Minibinder variants against a bacterial AraC-family transcriptional regulator

A tyrosine projects from one helix of this bacterial AraC-family transcriptional regulator, offering a binder both an aromatic face and a hydrogen-bonding hydroxyl. The surrounding site mixes nonpolar side chains with charged ones, and the binder laid across it is a 63-residue minibinder of three helices. All structures here are computed, so every binding effect is a prediction and none is a measurement.

Target sequence: MKAALHKSAIPETQIFQVRHLRDPHFDPVWHAHSEYQLFLVLQGSGTRFIGDSITHFGPGELVFTGPHLPHLWRSDEAYFRPGSNLEVEGIVVYLNEHFLGNDILKKTEMVGLQKFFERSLRGLQFQGTVRSKVARMLQNLCTLHGLPSVILLLQMLDLLASTHEFDYVSSRTYEGHETEQEKDRVNLVYAYLLRNFKNKISLEEIAALLHMTPTSFSRYFTSKTGRPFSRFLAEIRISHACKLLTNTEATVAQVCYECGYSTLSNFNKHFREIMHQNPVQYKREFLSI

Starting binder sequence: MTLSEALEEAFRILDEGGGSRRARVRALKLVIKVPVENQAEFEFFMMLRLYLEYLGREERRRR

In silico complex, binder last:
């Protein structure tokens, strides 16, 4: 899926980009990018997808997302209707990790900002007085140019880095594929799992596929996919179980064993954890339509 | 049909059906037929499943 990752529009001659958005709806494409993003919703409502988190959004929402964290602010259905006079409004700021050059974030004065950027890998939603203050500063930022705009950006970042008035949004972090080789390695594991998920699969055999030790592989895979190998394998198995359960002739027990589970107990546990319902309910729900 | 095209149509089905059970089933049936060829596509498929679960919770809360 190529739509999940978009290149930034930050011009090479600029430190950061500010956009004041006024549109029929926000961008409906789920995506990730290498830039940090600060987003303020001024007008509009809908469903927000950030990492593994889904919730409502409305006016006043202020969220900071780090690199490669997938996100989407999908406007309510009413915004997509032909002839609608509804509009959304927001302010978005993009900056990259090198916005002050390669070395300045490593200096001792910047340790607070470093830690802030690390926290943002899970997405940060702000509340309270910091949200109100930064929202006003963002509106001012839209009218500033040159050095004054950089000073205001840094003042906003300092406020965001210093506050405790936030919640984490995603339960996990995401890393981008830094090279085509890294993309190919993860996809090699995926292809292997598709061919072999019905059988027992050990960490040892997967690690060997990539010429790694099991310990190194486990760390590598969690880093690149955001969850442990065993969870990823379960997700693949349960995904195939869902496909099989839409068949009127397949029993839950048949599907369980076809997906590589040796016991119904483990199958039911993983199915509930991943699908948030049991397999019998799932099958019944989809066969009745 | 590509997975991207199927996902866009699934969102359309869900919007038109107001996130109803019938719409959620139709949307999933459409997307589940499309091969998922790589890890990135698998993540998008998983996001749709999370969204369907979220819509189901919202429907139950409104009763």
């Amino acid at each position: 899926m190529k739509a999940a990752l978009h290149k930034s529009a930050i011009p090479e001659t600029q430190i950061f980009q500010v956009r004041h958005l006024r549109d029929p709806h926000f961008d409906p494409v789920w995506h990730a990018h290498s830039e940090y993003q600060l987003f303020l919703v001024l007008q509009g409502s809908g469903t927000r997808f950030i990492g593994d988190s889904i919730t409502h959004f409305g006016p006043g929402e202020l969220v900071f997302t780090g690199p490669h964290l997938p996100h989407l602010w999908r406007s309510d259905e009413a915004y997509f209707r032909p002839g609608s006079n509804l509009e959304v409004e927001g302010i978005v700021v993009y900056l990259n990790e090198h916005f002050l050059g390669n070395d300045i974030l490593k200096k001792t004065e910047m340790v607070g900002l470093q830690k802030f950027f690390e926290r943002s890998l899970r997405g940060l939603q702000f509340q309270g007085t910091v949200r109100s203050k930064v929202a006003r500063m963002l509106q001012n930022l839209c009218t500033l140019h040159g050095l004054p705009s950089v000073i205001l950006l840094l003042q906003m970042l300092d406020l965001l880095a210093s506050t405790h008035e936030f919640d984490y949004v995603s339960s996990r972090t995401y890393e981008g594929h830094e090279t085509e080789q890294e993309k190919d390695r993860v996809n090699l594991v995926y292809a292997y799992l598709l061919r072999n998920f019905k059988n027992k699969i050990s960490l040892e055999e997967i690690a060997a596929l990539l010429h790694m030790t099991p310990t190194s592989f486990s760390r590598y895979f969690t880093s690149k996919t955001g969850r442990p190998f065993s969870r990823f394998l379960a997700e693949i198995r349960i995904s195939h179980a869902c496909k099989l359960l839409t068949n009127t002739e397949a029993t839950v027990a048949q599907v369980c064993y076809e997906c590589g589970y040796s016991t119904l107990s483990n199958f039911n546990k993983h199915f509930r954890e991943i699908m948030h319902q049991n397999p019998v309910q799932y099958k019944r729900e989809f066969l009745s339509i | 049909m590509t997975l991207s095209e199927a996902l866009e149509e699934a969102f359309r089905i869900l919007d038109e059906g107001g996130g109803s059970r019938r719409a959620r089933v139709r949307a999933l049936k459409l997307v589940i037929k499309v091969p998922v060829e790589n890890q990135a596509e698998f993540e998008f498929f998983m996001m749709l499943r999370l969204y369907l679960e979220y819509l189901g919770r919202e429907e139950r809360r409104r009763r």

Each variant makes one substitution in the baseline, meaning the best design so far, and is compared with it. The starting binder is the first baseline.

Let's talk about F42->H, in binder helix 3. It is predicted to leave binding about the same. The phenylalanine sits among target Y190, F232, E235 and I236. Histidine loses I236, keeps the others and adds a hydrogen bond to E235, so a smaller, more polar ring seems to be an even trade. The baseline keeps F42.

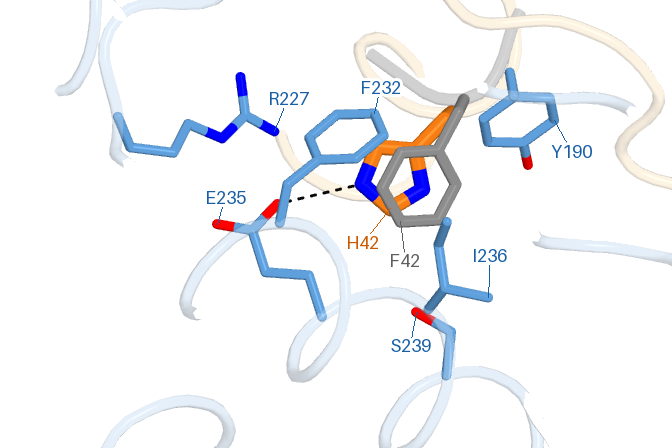
F42->H near target Y190, F232, E235 and I236, with the old side chain in gray, the new one in orange and target residues in blue. Throughout, dashed lines are the polar contacts of just the one model drawn; the text counts only contacts that most of the models share.

Predicted affinity following N38->W, in the binder loop before helix 3, decreases from the baseline. The asparagine only grazes target N187 and Y190, and with tryptophan the binder has no reliable modeled placement. A bulky indole may not fit where this loop passes the target helix, although there are no new contacts to confirm that. N38 stays.

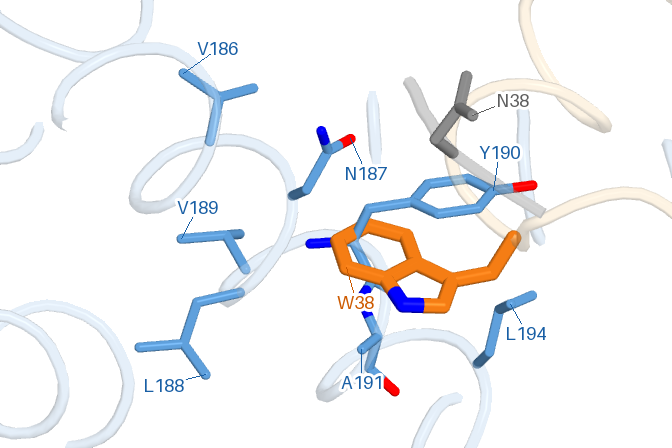
N38->W laid onto the earlier design's pose, near target V186, N187, Y190 and L194.

Flag on F44->M, in binder helix 3: little or no change in predicted affinity. The phenylalanine rests against target M1, A3 and W30, whereas methionine just brushes W30. Giving up that packing has little apparent cost, which suggests that it contributes only modestly in this baseline. The substitution is not carried forward.

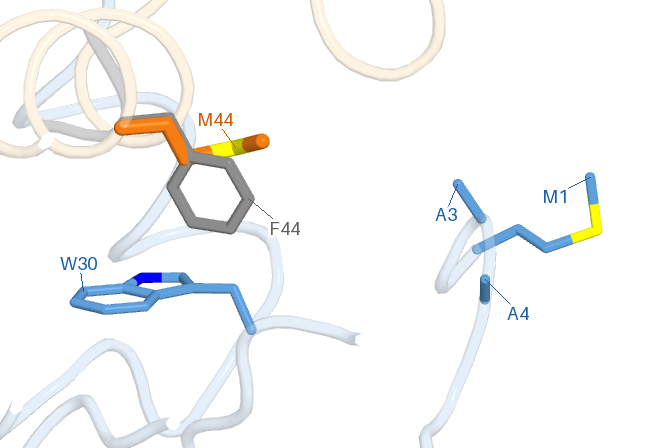
F44->M with target M1, A3, A4 and W30.

F11->D, in binder helix 1, appears to impair modeled binding. The phenylalanine lies against target F49 and R74, and the aspartate variant cannot be placed on the target with confidence. An acid might look like a natural partner for R74, but it removes a broad nonpolar surface and is costly to shield from water, which probably matters more here. F11 is retained.

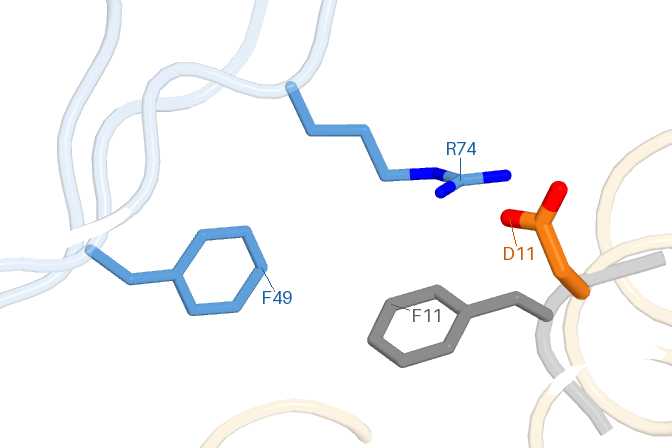
F11->D laid onto the earlier design's pose, with target F49 and R74.

Relative to the baseline, L48->F in binder helix 3 strengthens the predicted association. Neither leucine nor phenylalanine makes a lasting contact with the target, so direct contacts do not explain the gain. Next door, binder R49 begins to touch target C242, and the larger ring may act by adjusting how the binder's own helices fit together. This variant becomes the baseline.

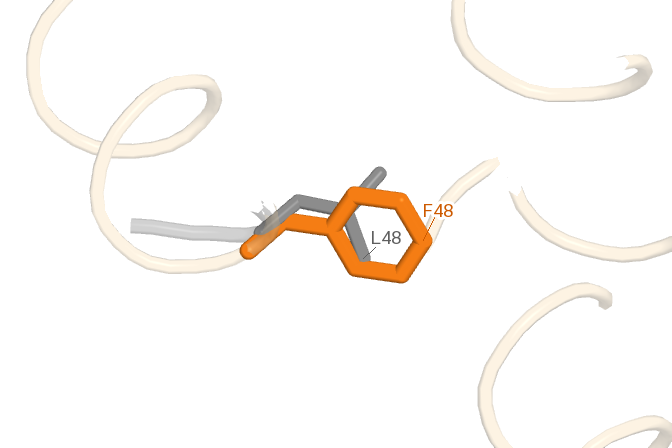
L48->F, with no target residue close enough to be drawn.

Next is R49->L, also in binder helix 3. It is predicted to help binding greatly. The arginine touches target C242 and M275, and leucine keeps both while settling against S239. These sulfur-containing target side chains make a largely nonpolar patch, which plausibly suits a compact hydrocarbon better than a long, charged group.

The surrounding interface shifts too. Binder L28 reaches target T246, binder F45 reaches target S239, and binder R21 exchanges a hydrogen bond to target S288 for one to the backbone of L287. Binder Q39 loses its hydrogen bond to target H177, and binder E53 leaves target H276. L49 joins F48 in the baseline.

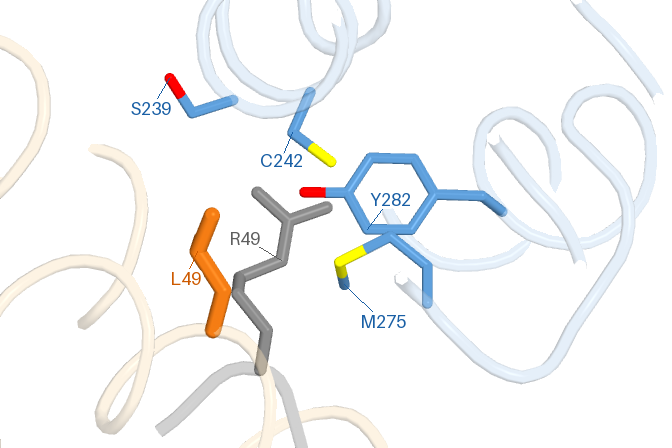
R49->L with target S239, C242, M275 and Y282.

Predicted affinity following F42->H, now made in the updated baseline, is roughly maintained. Here the phenylalanine contacts target Y190, F232, E235, I236 and S239. Histidine keeps all but S239 and again hydrogen-bonds to E235, while binder E43 comes close to the like charge of that same target glutamate. These small gains and costs may cancel. F42 remains.

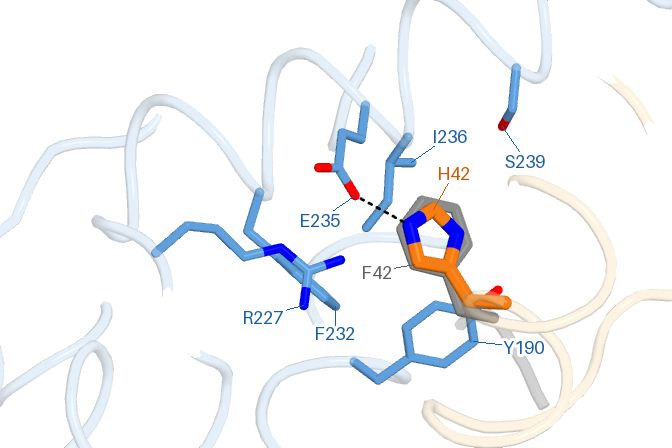
F42->H with target Y190, F232, E235, I236 and S239.

Flag on L49->K, in binder helix 3: a large predicted loss of affinity. Leucine fits against target S239, C242 and M275. Lysine keeps M275 and forms hydrogen bonds with S239, including its backbone, but loses C242. Binder I32 and F45 also part from target T246 and S239, respectively, and binder R21 and E53 return to contacts they had alongside R49. With both lysine and arginine far behind leucine, the likely lesson is that this patch disfavors a positive side chain even when it offers hydrogen bonds. L49 stays.

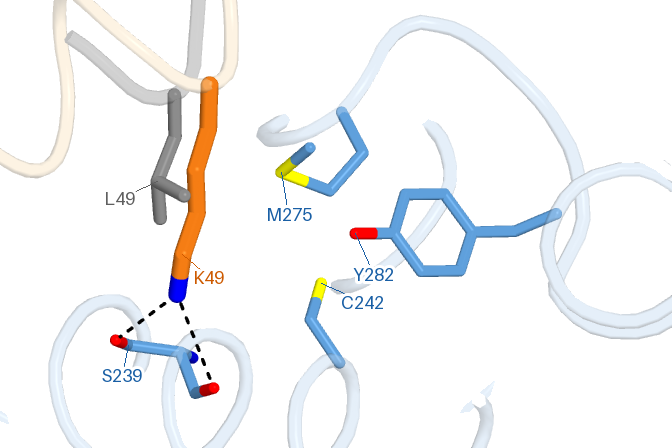
L49->K with target S239, C242, M275 and Y282.

M47->D, in binder helix 3, appears to improve modeled binding. Methionine lies against target W30, F49 and G51. Aspartate gives up the aromatic contacts, keeps G51 and forms a hydrogen bond with target Y174, while binder E53 moves from target Q277 to H276. A short polar side chain with a well-placed partner seems to be worth more here than flexible nonpolar packing. The baseline now carries D47, F48 and L49.

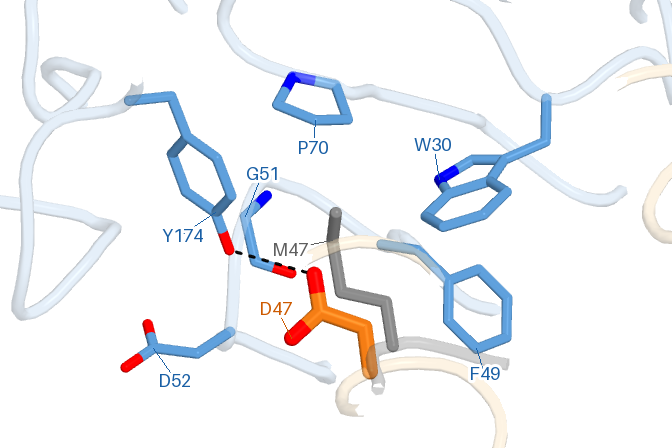
M47->D with target W30, F49, G51 and Y174.

Relative to the baseline, L28->M in binder helix 2 leaves the predicted association essentially unaltered. Leucine touches target T246 and F286, and methionine extends to C242 as well. Binder K29 and I32 pick up target T246 and N247, respectively, but binder L52 loses target F286. Either nonpolar side chain seems adequate, with the packing merely redistributed. The baseline keeps L28.

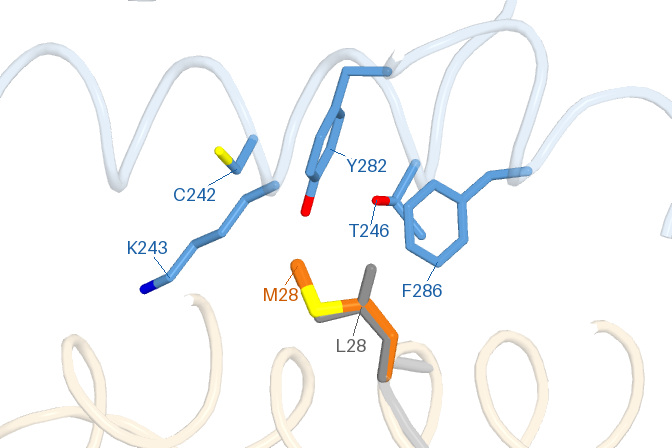
L28->M with the old binder laid onto the new pose, near target C242, T246 and F286.

Computed affinity following S4->V, near the start of binder helix 1, falls below that of the baseline. Serine skims target A3 and A4, while valine makes only glancing contact with W30. Elsewhere, binder E8 gains packing with target W30, and binder F44 and D47 with target Y174. The contacts do not account for the loss, a reminder that added packing need not mean a better design. S4 is retained.

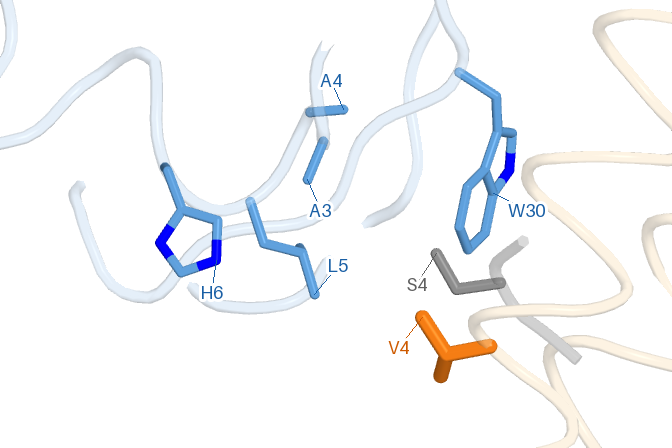
S4->V with target A3, A4 and W30.

Flag on R60->L, near the end of binder helix 3: a steep drop in expected affinity. The arginine forms a salt bridge with target E285, and the leucine variant yields no dependable bound arrangement. Leucine cannot pair with a carboxylate, and removing the positive charge may also leave binder E59 facing target E285 with less compensation. The exchange that helps at position 49 thus does the opposite beside an acidic partner. R60 stays.

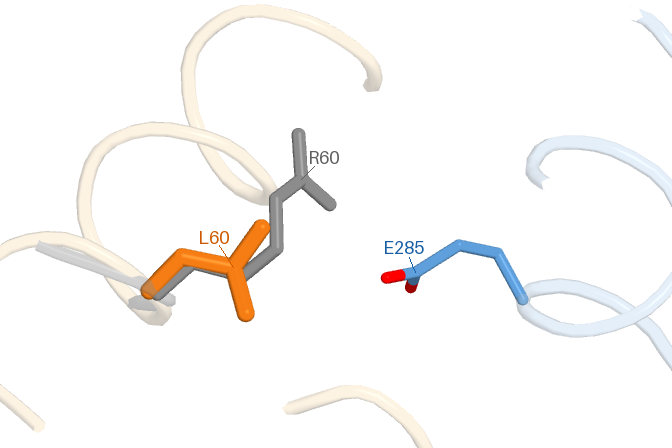
R60->L laid onto the earlier design's pose, with target E285.

F42->I, in binder helix 3, appears to impair modeled binding severely. Isoleucine keeps target F232 and I236 and reaches L194, but loses the phenylalanine's contacts with Y190, E235 and S239. The salt bridge from binder E43 to target R172 also disappears. Since histidine is tolerated and isoleucine is not, this pocket probably selects for a flat ring more than for hydrophobicity alone. The baseline keeps F42.

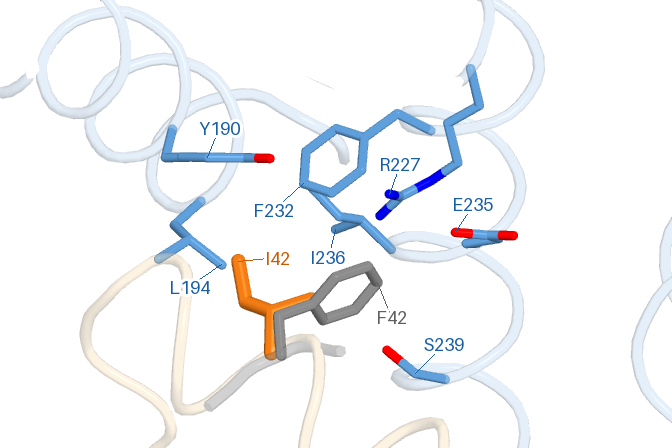
F42->I with target Y190, L194, F232, E235, I236 and S239.

Relative to the baseline, R21->Q in binder helix 2 greatly weakens the predicted association. The arginine hydrogen-bonds to the backbone of target R284, E285 and L287, near the end of the chain. With glutamine, the binder's position on the target becomes uncertain. A shorter, neutral amide presumably cannot span those carbonyls as a guanidinium group can. R21 is retained.

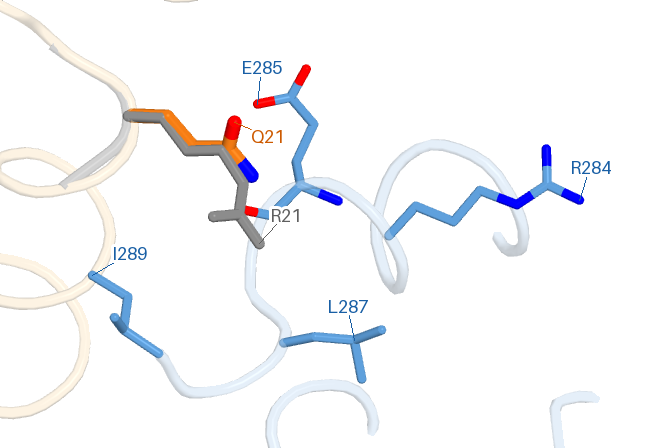
R21->Q laid onto the earlier design's pose, with target R284, E285, L287 and I289.

Consider F45->E, in binder helix 3. It is predicted to hurt binding. The phenylalanine lies along target S239 and K243, and glutamate replaces that packing with a salt bridge to K243. The backbone of binder V36 loses its hydrogen bond to target Y190, and binder Y51 loses contact with target F49. The new charge pair apparently does not repay those losses. F45 stays.

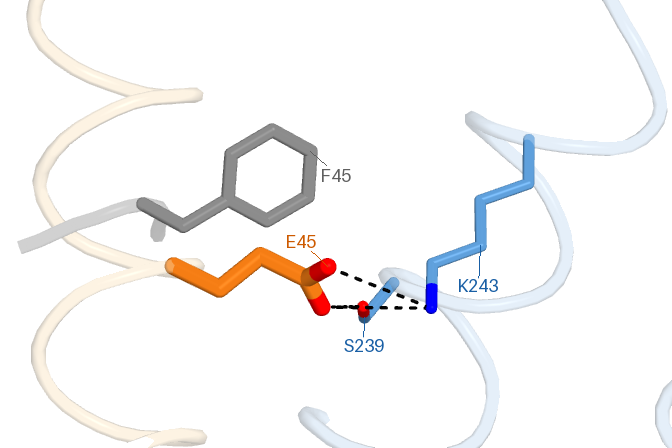
F45->E with target S239 and K243.

Predicted affinity following E43->L, in binder helix 3, decreases sharply from the baseline. The glutamate forms salt bridges with target R172 and R227 while resting against Y174. Leucine preserves only the Y174 contact, and binder L28 and F44 lose target T246 and W30, respectively. The negative charge is most likely what this arginine-lined spot rewards. The substitution is not kept.

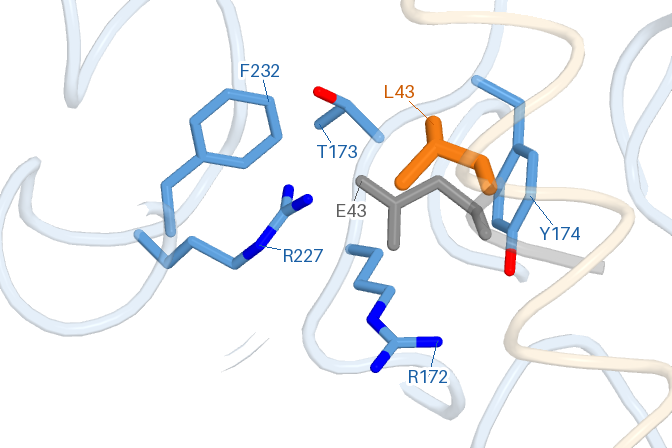
E43->L with target R172, Y174 and R227.

The best design overall combines M47->D, L48->F and R49->L. It is predicted to bind far better than the starting binder, and its interface is modeled with confidence.

Final binder sequence: MTLSEALEEAFRILDEGGGSRRARVRALKLVIKVPVENQAEFEFFMDFLLYLEYLGREERRRR

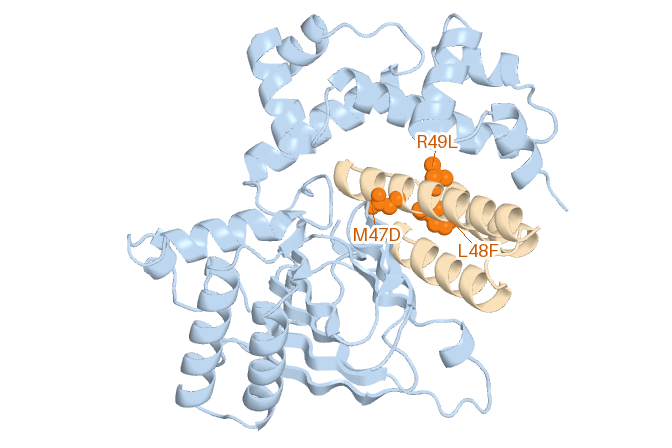
The whole final complex, with the target in pale blue, the binder in pale orange and the side chains that differ from the start as orange spheres.

The predictions favor an interface built around binder helix 3. It calls for a flat ring at position 42 against target Y190 and F232, phenylalanine at 45 along target S239 and K243, and leucine at 49 on the target's C242 and M275 patch. Phenylalanine is also favored at binder position 48, probably indirectly, and at 11, which in the final model meets target W30 and L72. Binder positions 28 and 44 are more forgiving and accept methionine.

Around that packing, the predictions favor charged side chains with specific partners: binder E43 with target R172 and R227, binder D47 with target Y174, binder R60 with target E285, and binder R21 with the target's C-terminal backbone. They argue against neutralizing binder positions 21, 43 or 60, and against a positive charge at 49, an acid at 11 or 45, isoleucine at 42, tryptophan at 38 or valine at 4.